# Polyketide Cyclase and a Helical Minibinder: A Case Study in Recognition

The target is a polyketide cyclase from Amycolatopsis.

Target sequence: MARKVIDLRSQFAATPAQLYAVLRDGARWPELTPLGSFELHRPGETEPEGVGAVRVFRTPPFASYEQIVELEPNRRFSYTLLRGFPLRDYRVDAVLTPVGGGTELHWHCEFSPKIPGTGWFYRWFFGYFHAKAVAGLGAGATA

Starting binder sequence: KKTLKEIKRLFKKYVKEFEKTLARYLKLAKKHKDDDHDDDDVSFDENGNPYFNDGLFLELFDTFNGAMMYFLEIREYFDQ

The two are predicted to dock like this:
């Protein structure tokens, strides 16, 4: 089925380290976005919210299970979706590039729907939600 | 754990709730088109694309996703 793409670029006064720290701190996200709660479902291979970690974000009655799959300190935070939505091969790459004392964030998401004809709806929802997440990331990095 | 009867009931429940939420959206969008309304649940981004206030948006999403998740459970029941 056709892949859906969300691709966002934003500029922040915050440094790459400041933004990366927020990405790595799942407990911050319910205060920055419309998510209800956070739980670290499984710790990472070498550290709690490192590669392999499964983070659960709950908005009752549903929960998303997100696995961190790639980290480059202050440069890249990448995760996949294990369950919570009827989507295939959902992946987000958040890439941080230093620019003029601040940061350019490139937020790239791809997925395909498990149910034919529903891709447009999930693209619409995640487009809105990821824009909120990026705004929340910026706000969290300056606090 | 859940029977097919219960999975179908939950599917129908979420479809019905999605239809109710969608009807609210369409009614509010029609009123918004005709005049300016202070307590509208529908907003538009800079490109003119509609999006809901957080509450209505989450309700529309939750009911649709609920329907889709239980639809998958029905499909899996018959794939055995």
């Amino acid at each position: 089925m056709a892949r859906k793409v969300i691709d966002l670029r934003s500029q922040f006064a915050a440094t790459p380290a400041q933004l990366y720290a927020v990405l790595r701190d799942g407990a911050r996200w319910p205060e920055l976005t419309p998510l209800g709660s956070f739980e670290l479902h499984r710790p990472g291979e070498t550290e709690p919210e490192g590669v392999g970690a499964v983070r659960v974000f709950r908005t009752p009655p549903f929960a998303s299970y997100e696995q961190i799959v790639e980290l480059e300190p202050n440069r890249r935070f990448s995760y996949t979706l294990l369950r919570g939505f009827p989507l295939r091969d959902y992946r987000v790459d958040a890439v941080l590039t230093p620019v003029g004392g601040g940061t350019e964030l490139h937020w790239h998401c791809e997925f395909s729907p498990k149910i034919p004809g529903t891709g447009w709806f999930y693209r619409w929802f995640f487009g809105y939600f990821h824009a909120k997440a990026v705004a929340g990331l910026g706000a969290g990095a300056t606090a | 754990k859940k029977t097919l009867k219960e999975i179908k009931r939950l599917f129908k429940k979420y479809v019905k709730e999605f239809e109710k939420t969608l009807a609210r959206y369409l009614k509010l969008a029609k009123k918004h088109k005709d005049d300016d309304h202070d307590d509208d649940d529908v907003s538009f981004d800079e490109n003119g694309n509609p999006y809901f206030n957080d509450g209505l948006f989450l309700e529309l999403f939750d009911t649709f996703n609920g329907a889709m998740m239980y639809f998958l459970e029905i499909r899996e029941y018959f794939d055995q």

Everything said here about structure and binding comes from computational prediction, not from laboratory measurement.

## Step 1: N65H

Swapped into the working design, which at this point is the starting design, the N65H change is predicted to leave binding to the target about the same. Binder position 65 lies in the second helix. There N65 hydrogen-bonds to the backbone of the target's G84 and to the target's Y122, and packs against F85 and Y122. H65 keeps both hydrogen bonds and the F85 contact, and adds packing on the target's F62. Nearby, the binder's D62 lets go of F62, while M69 trades P86 for F62. A plausible reading is that histidine, also polar, does much the same job as asparagine. The working design keeps N65.

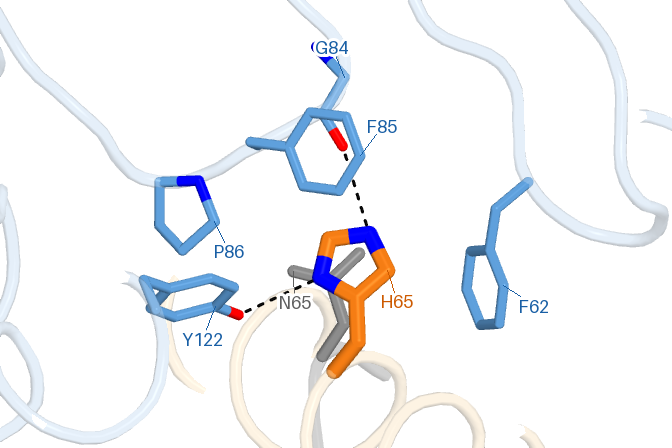
The N65H swap in close-up, with the old side chain in gray, the new one in orange and the target's F62, G84, F85, P86 and Y122 in blue. The close-ups each come from a single predicted structure, whose polar contacts are dashed; the text follows the consensus of the predictions, so the two can differ.

## Step 2: N49H + F57I

Against the working design, N49H + F57I likely wins on binding, by the model's estimate. Position 49 is in the loop before the second helix and has no steady target contact with either side chain. Position 57 is near the start of that helix. F57 packs on the target's F125 and Y128; I57 keeps both and reaches W124 as well. In the loop, the binder's E46 now forms a salt bridge with R123, and Y51 packs on W124 and hydrogen-bonds to its backbone. The smaller aliphatic side chain may simply fit better among these aromatic rings, but the two swaps are not tested apart. Both are carried forward.

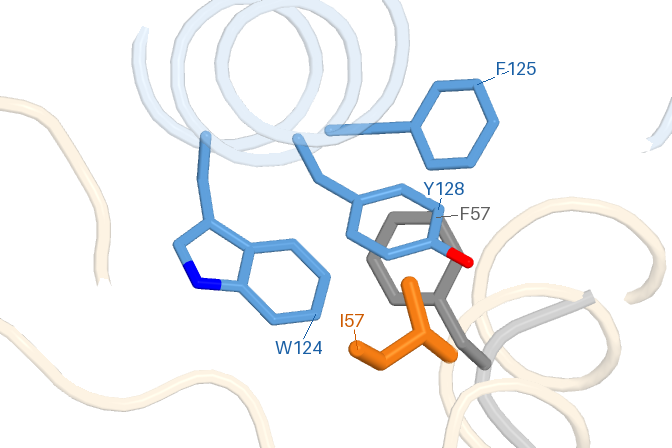
The F57I swap in close-up, beside the target's W124, F125 and Y128.

## Step 3: L58M

The binder bearing L58M is predicted to outperform the working design. Position 58 sits one residue further along the second helix, where L58 packs on the target's P34 and F125. M58 packs on the same two residues, so the list of contacts does not account for the gain. One possibility is that the longer, more flexible methionine fills the same apolar space more fully. With only one swap made, the predicted improvement belongs to it, and M58 joins the working design.

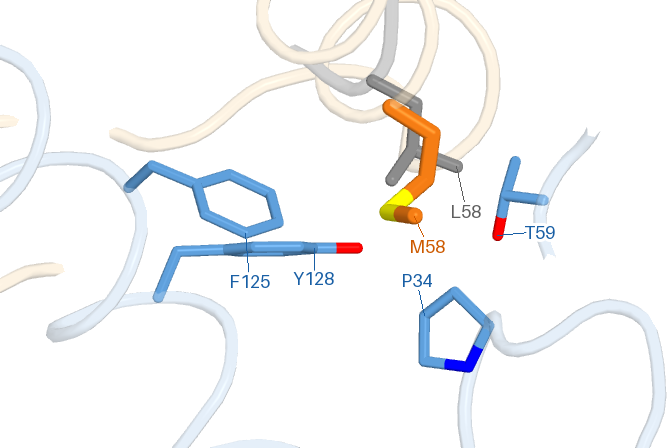
The L58M swap in close-up, with the target's P34, T59, F125 and Y128.

## Step 4: E46D + L72F

Following E46D + L72F, the modelled binder–target complex shows impaired binding. In the loop, E46 has no steady contact in the current model, and D46 comes only lightly against the target's D7 and L8. Late in the second helix, L72 packs on the target's P86 and I115; F72 keeps I115 but gives up P86 for K114. Exchanging an apolar proline for a charged lysine is a likely disadvantage for a greasy side chain, though the loop swap, which places one acid near another, could also contribute. Neither is kept.

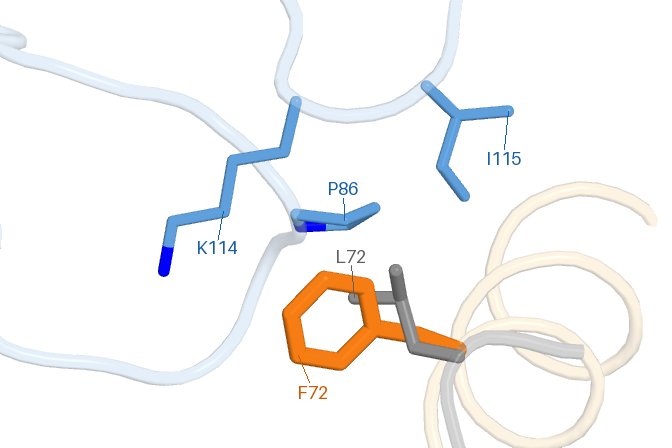
The L72F swap in close-up, with the target's P86, K114 and I115.

## Step 5: M68Y + F71Y

In this binder, M68Y + F71Y is predicted to reduce binding by a large margin. Both positions lie in the second helix, and both original side chains, M68 and F71, pack on the target's I115. With two tyrosines in place, the model no longer settles on a trustworthy arrangement of the complex, so no new contacts can be read. The pair adds two polar hydroxyl groups, and some extra bulk at position 68, to an apolar patch. That may be the trouble, but the pair cannot show which swap matters more. M68 and F71 stay.

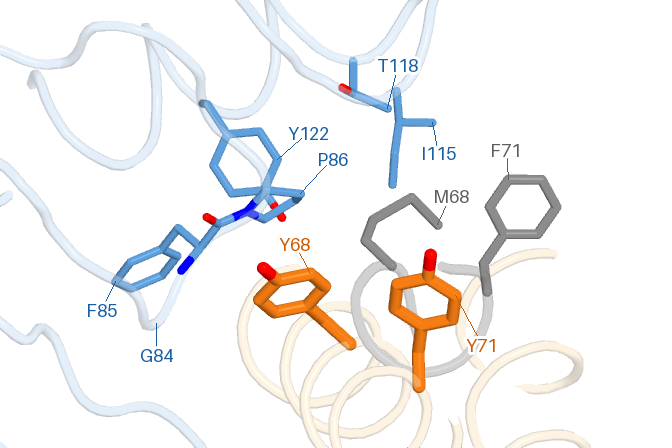
The M68Y and F71Y swaps in close-up, with the target's G84, F85, P86, I115, T118 and Y122.

## Step 6: M68A

Versus the working design, the M68A variant is probably the weaker binder. The methionine at position 68 packs on the target's I115. The alanine that replaces it makes only slight contact with I115, P86 and Y122. The likely reason is size: alanine stays apolar but is too short to fill the space that methionine occupies. Because this swap is made alone, the predicted loss can be assigned to position 68. The methionine remains.

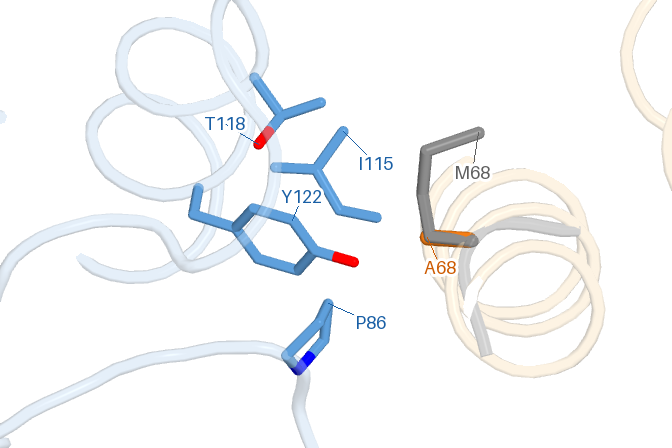
The M68A swap in close-up, with the target's P86, I115, T118 and Y122.

## Step 7: Y25I

Swapped into the working design, the Y25I change is predicted to make little difference to binding. Position 25 belongs to the first helix, at the margin of the interface, where Y25 lightly touches the target's W124. I25 has no steady contact at all. Elsewhere, the binder's D62 now packs on the target's F62, and R75 comes near R88, a residue of the same charge. Since Y25 offers so little contact in this model, losing it probably costs little. The working design keeps the tyrosine.

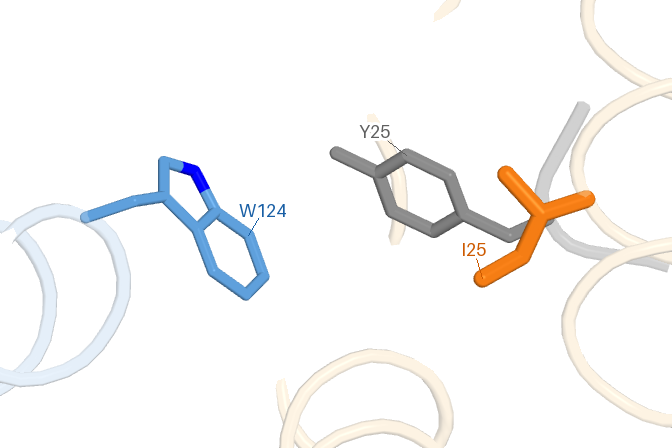
The Y25I swap in close-up, with the target's W124.

## Step 8: M58Q + F64P

Against the working design, M58Q + F64P likely loses on binding, and the predicted drop is large. M58 packs on the target's P34 and F125. F64, deeper in the second helix, packs on T118, F121 and Y122. For the variant, the model gives no dependable placement, so its contacts cannot be compared. Both swaps look unfavorable on chemical grounds: glutamine brings a polar group to an apolar site, and proline tends to disrupt a helix. How much each contributes is unknown. Neither is carried forward.

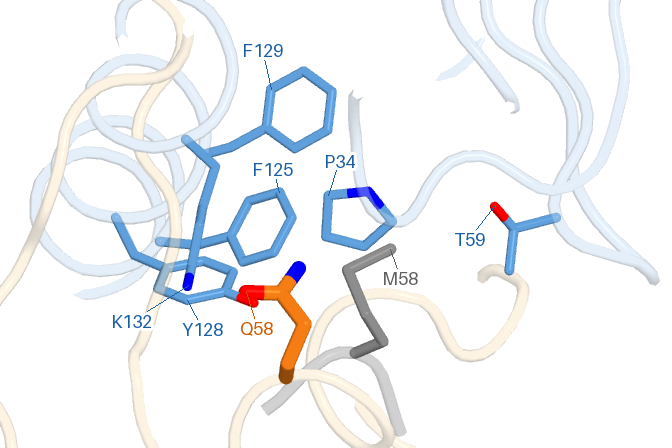
The M58Q swap in close-up, with the variant laid onto the earlier design's pose beside the target's P34, T59, F125, Y128, F129 and K132.

## Step 9: I57W + F61L

The binder bearing I57W + F61L is predicted to underperform the working design by a wide margin. W57 still packs on the target's W124, F125 and Y128, just as I57 does. F61, one helical turn further on, packs on F85, Y122 and F125; L61 retains F85 and F125 but loses Y122. The binder's N65 also stops packing on Y122, while Y25 gains packing on W124. The lost Y122 contacts fit the direction of the result, perhaps because leucine has no aromatic ring to offer, but they hardly explain its size. I57 and F61 both stay.

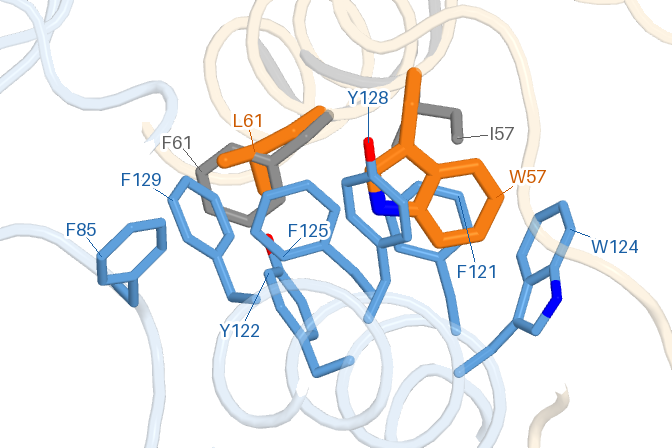
The I57W and F61L swaps in close-up, with the target's F85, F121, Y122, W124, F125, Y128 and F129.

## Step 10: L60A + R75A

Following L60A + R75A, the binder–target complex is predicted to show severely impaired binding. Both residues are in the second helix, and both make only light contact beforehand: L60 with the target's F121 and W124, R75 with K114 and P116. The variant's pose is too uncertain to interpret. Alanine removes most of the side chain at each position, and the loss of apolar surface at 60 may matter, yet such modest contacts do not foretell so large a fall. The two effects remain tangled, and L60 and R75 are retained.

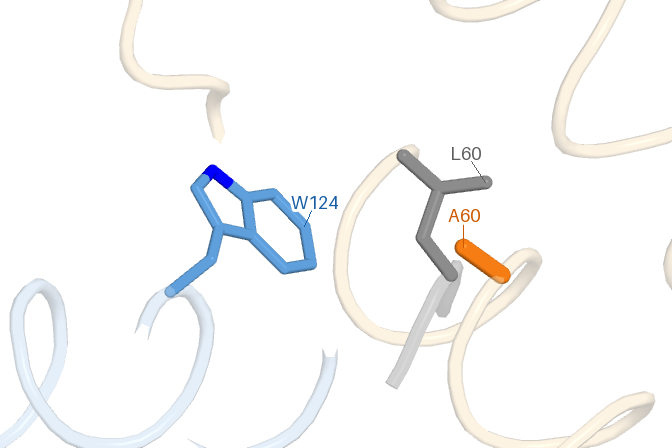
The L60A swap in close-up, with the target's W124.

## Step 11: E46P + D62N

In this binder, E46P + D62N is predicted to boost binding. In the loop, E46 has no steady contact, while P46 lightly meets the target's R123. In the second helix, D62 grazes the target's T59, P60 and F62, and N62 touches the same three. Elsewhere, R75 again draws near the like-charged R88. These small changes do not explain the gain. One inference is that an uncharged side chain at 62 sits more comfortably beside largely apolar neighbors, but the pair leaves credit undivided. Both swaps enter the working design.

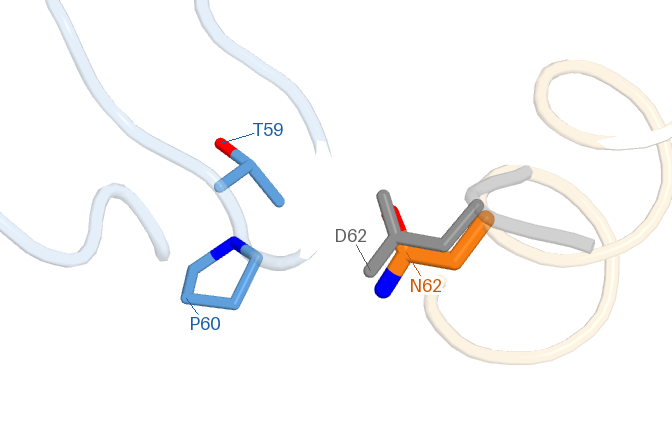
The D62N swap in close-up, with the target's T59 and P60.

## Step 12: N65T + G66L

Versus the working design, the N65T + G66L variant is probably the stronger binder. N65 packs on the target's F85 and hydrogen-bonds to Y122 and to the backbone of G84. T65 keeps the Y122 bond, gives up the other two contacts, and packs on F62 and P86. Next door, G66 only brushes F62, whereas L66 packs on both P61 and F62. The binder's Y51, L60 and F61 gain packing on G127, F121 and F62 respectively; Y14 loses P61 and M69 loses G84. The added apolar surface probably helps, though the swaps are not separated. Both are carried forward.

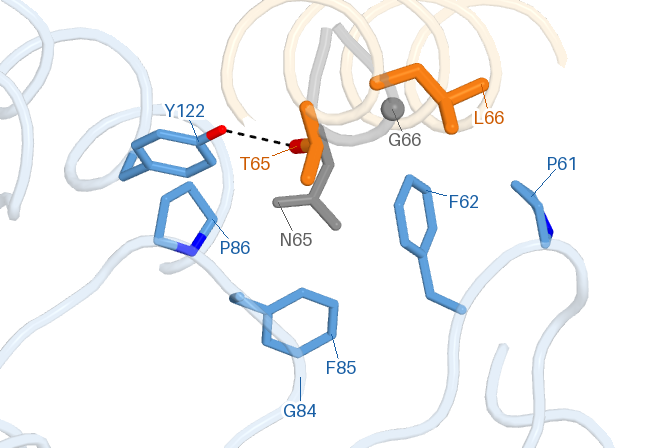
The N65T and G66L swaps in close-up, with the target's P61, F62, G84, F85, P86 and Y122.

## Step 13: F52V

Swapped into the working design, the F52V change is predicted not to alter binding to the target appreciably. Position 52 is in the loop leading to the second helix. F52 has no steady target contact, and V52 only skims Y128. Two neighboring contacts disappear, Y51 with the target's G127 and L60 with F121, without a clear predicted cost. The side chain at 52 probably contributes little directly to recognition. The phenylalanine stays.

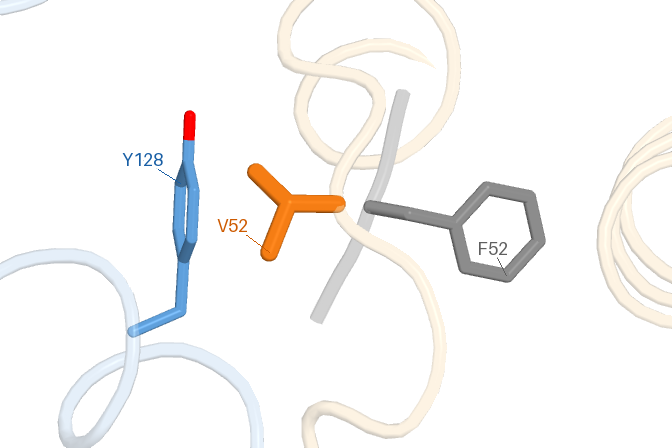
The F52V swap in close-up, with the target's Y128.

## Step 14: F64V + T65W

Against the working design, F64V + T65W likely loses on binding, with a large predicted deficit. F64 packs on the target's T118, F121 and Y122; T65 packs on F62 and P86 and hydrogen-bonds to Y122. The model cannot place the variant reliably, so nothing firm can be said about its new contacts. Valine is smaller than phenylalanine and lacks its ring, while tryptophan is far bulkier than threonine, so either swap could upset the fit. The working design is unchanged.

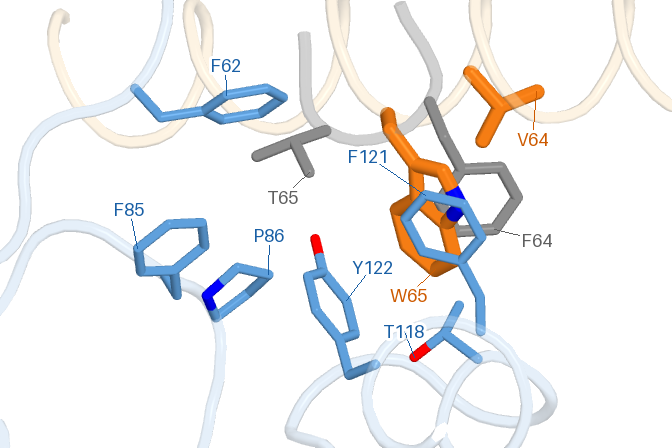
The F64V and T65W swaps in close-up, with the target's F62, F85, P86, T118, F121 and Y122.

## Step 15: F61L + R75S

The binder bearing F61L + R75S is predicted to fall far short of the working design. F61 now packs on five aromatic target residues: F62, F85, Y122, F125 and F126. L61 keeps F85, Y122 and F125 only. R75 lightly touches K114 and P116, and S75 has no steady contact. The binder's Y51 also loses its contacts with W124 and G127, although T65 gains F85 and M69 gains G84. Leucine's smaller, non-aromatic side chain may suit this ring-lined site less well, but R75S could share the blame. Neither swap is kept.

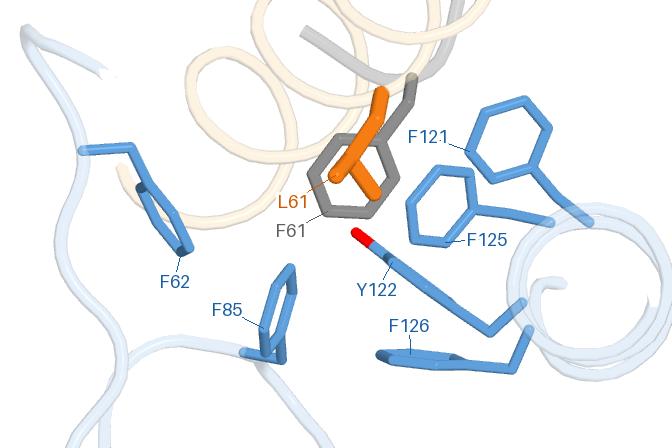
The F61L swap in close-up, with the target's F62, F85, F121, Y122, F125 and F126.

## Step 16: A23K + E59D

Following A23K + E59D, the binder–target complex is predicted to show essentially unchanged binding. Position 23 is in the first helix and position 59 in the second. None of the four side chains involved, old or new, has a steady target contact, which fits the flat result. The working design keeps A23 and E59.

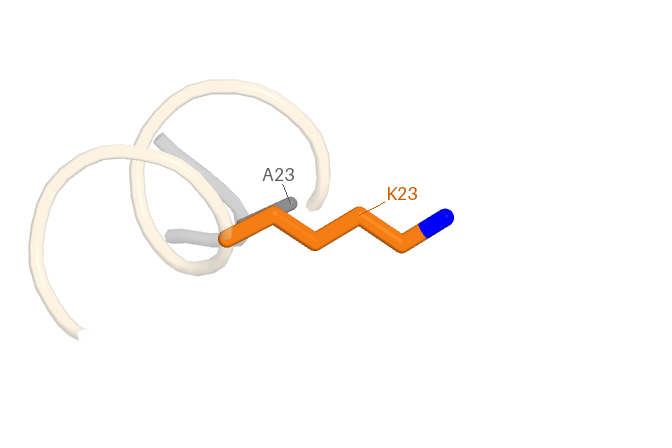
The A23K swap in close-up, where no target residue is near enough to be drawn.

## Step 17: F71Y

In this binder, F71Y is predicted to leave binding about as it was. F71 packs on the target's I115, and so does Y71. The added hydroxyl is apparently tolerated here, perhaps because the ring still supplies the apolar contact. The phenylalanine is retained.

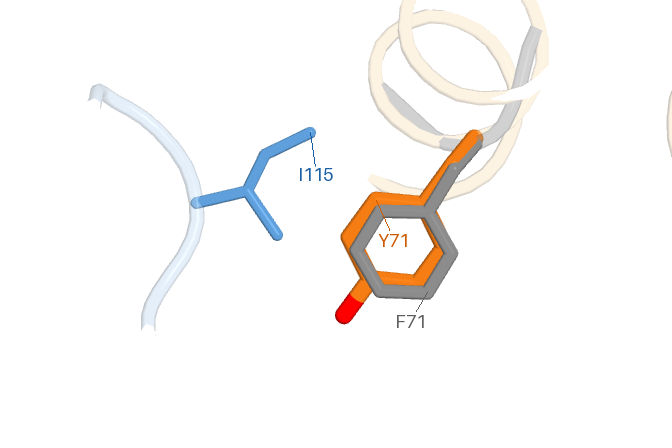
The F71Y swap in close-up, with the target's I115.

## The final design

The best design is the one reached at step 12. It carries E46P, N49H, F57I, L58M, D62N, N65T and G66L, and is predicted to bind far better than the starting design.

Final binder sequence: KKTLKEIKRLFKKYVKEFEKTLARYLKLAKKHKDDDHDDDDVSFDPNGHPYFNDGLIMELFNTFTLAMMYFLEIREYFDQ

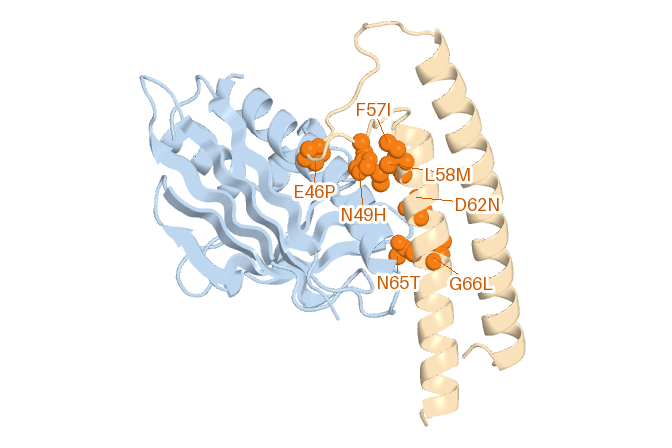
The whole final complex, with the target in pale blue, the binder in pale orange and the side chains that differ from the start as orange spheres.

## What this target wants from a binder

The predictions favor a binder whose second helix lays an apolar face against the target's aromatic residues. At its center, F61 and F64 meet F85, F121, Y122 and F125. Every replacement tried there (leucine at 61, valine or proline at 64) comes with a large predicted loss, though always alongside another swap. Large aromatic side chains are the safer choice.

At 57, isoleucine is favored over phenylalanine, and tryptophan appears in a far weaker pair. At 58, methionine beats leucine on its own evidence. At 68, methionine clearly beats alanine. The tyrosine pair fares much worse still, and since F71Y alone is later tolerated, suspicion falls on M68Y, with the caution that the surrounding design had changed by then. Leucine is the better-supported choice at 72, where phenylalanine appears only in a losing pair.

At 65, a modest polar side chain that can bond to Y122 works well: asparagine and histidine look equivalent, threonine belongs to a winning pair, and bulky tryptophan to a losing one. Leucine at 66 probably adds useful packing on P61 and F62. In the loop and at the helix start, Y51 and D54 engage W124, Y128 and K132, the last through a salt bridge; neither has been varied, so they are best left alone.

What to avoid, then, is shortening the apolar side chains, placing polar groups among them, or putting proline within the helix. R75 deserves caution too: both of its replacements sit in badly losing pairs, for reasons the contacts do not reveal. Positions 23, 25, 52 and 59 seem more forgiving, and offer room for changes made for other purposes.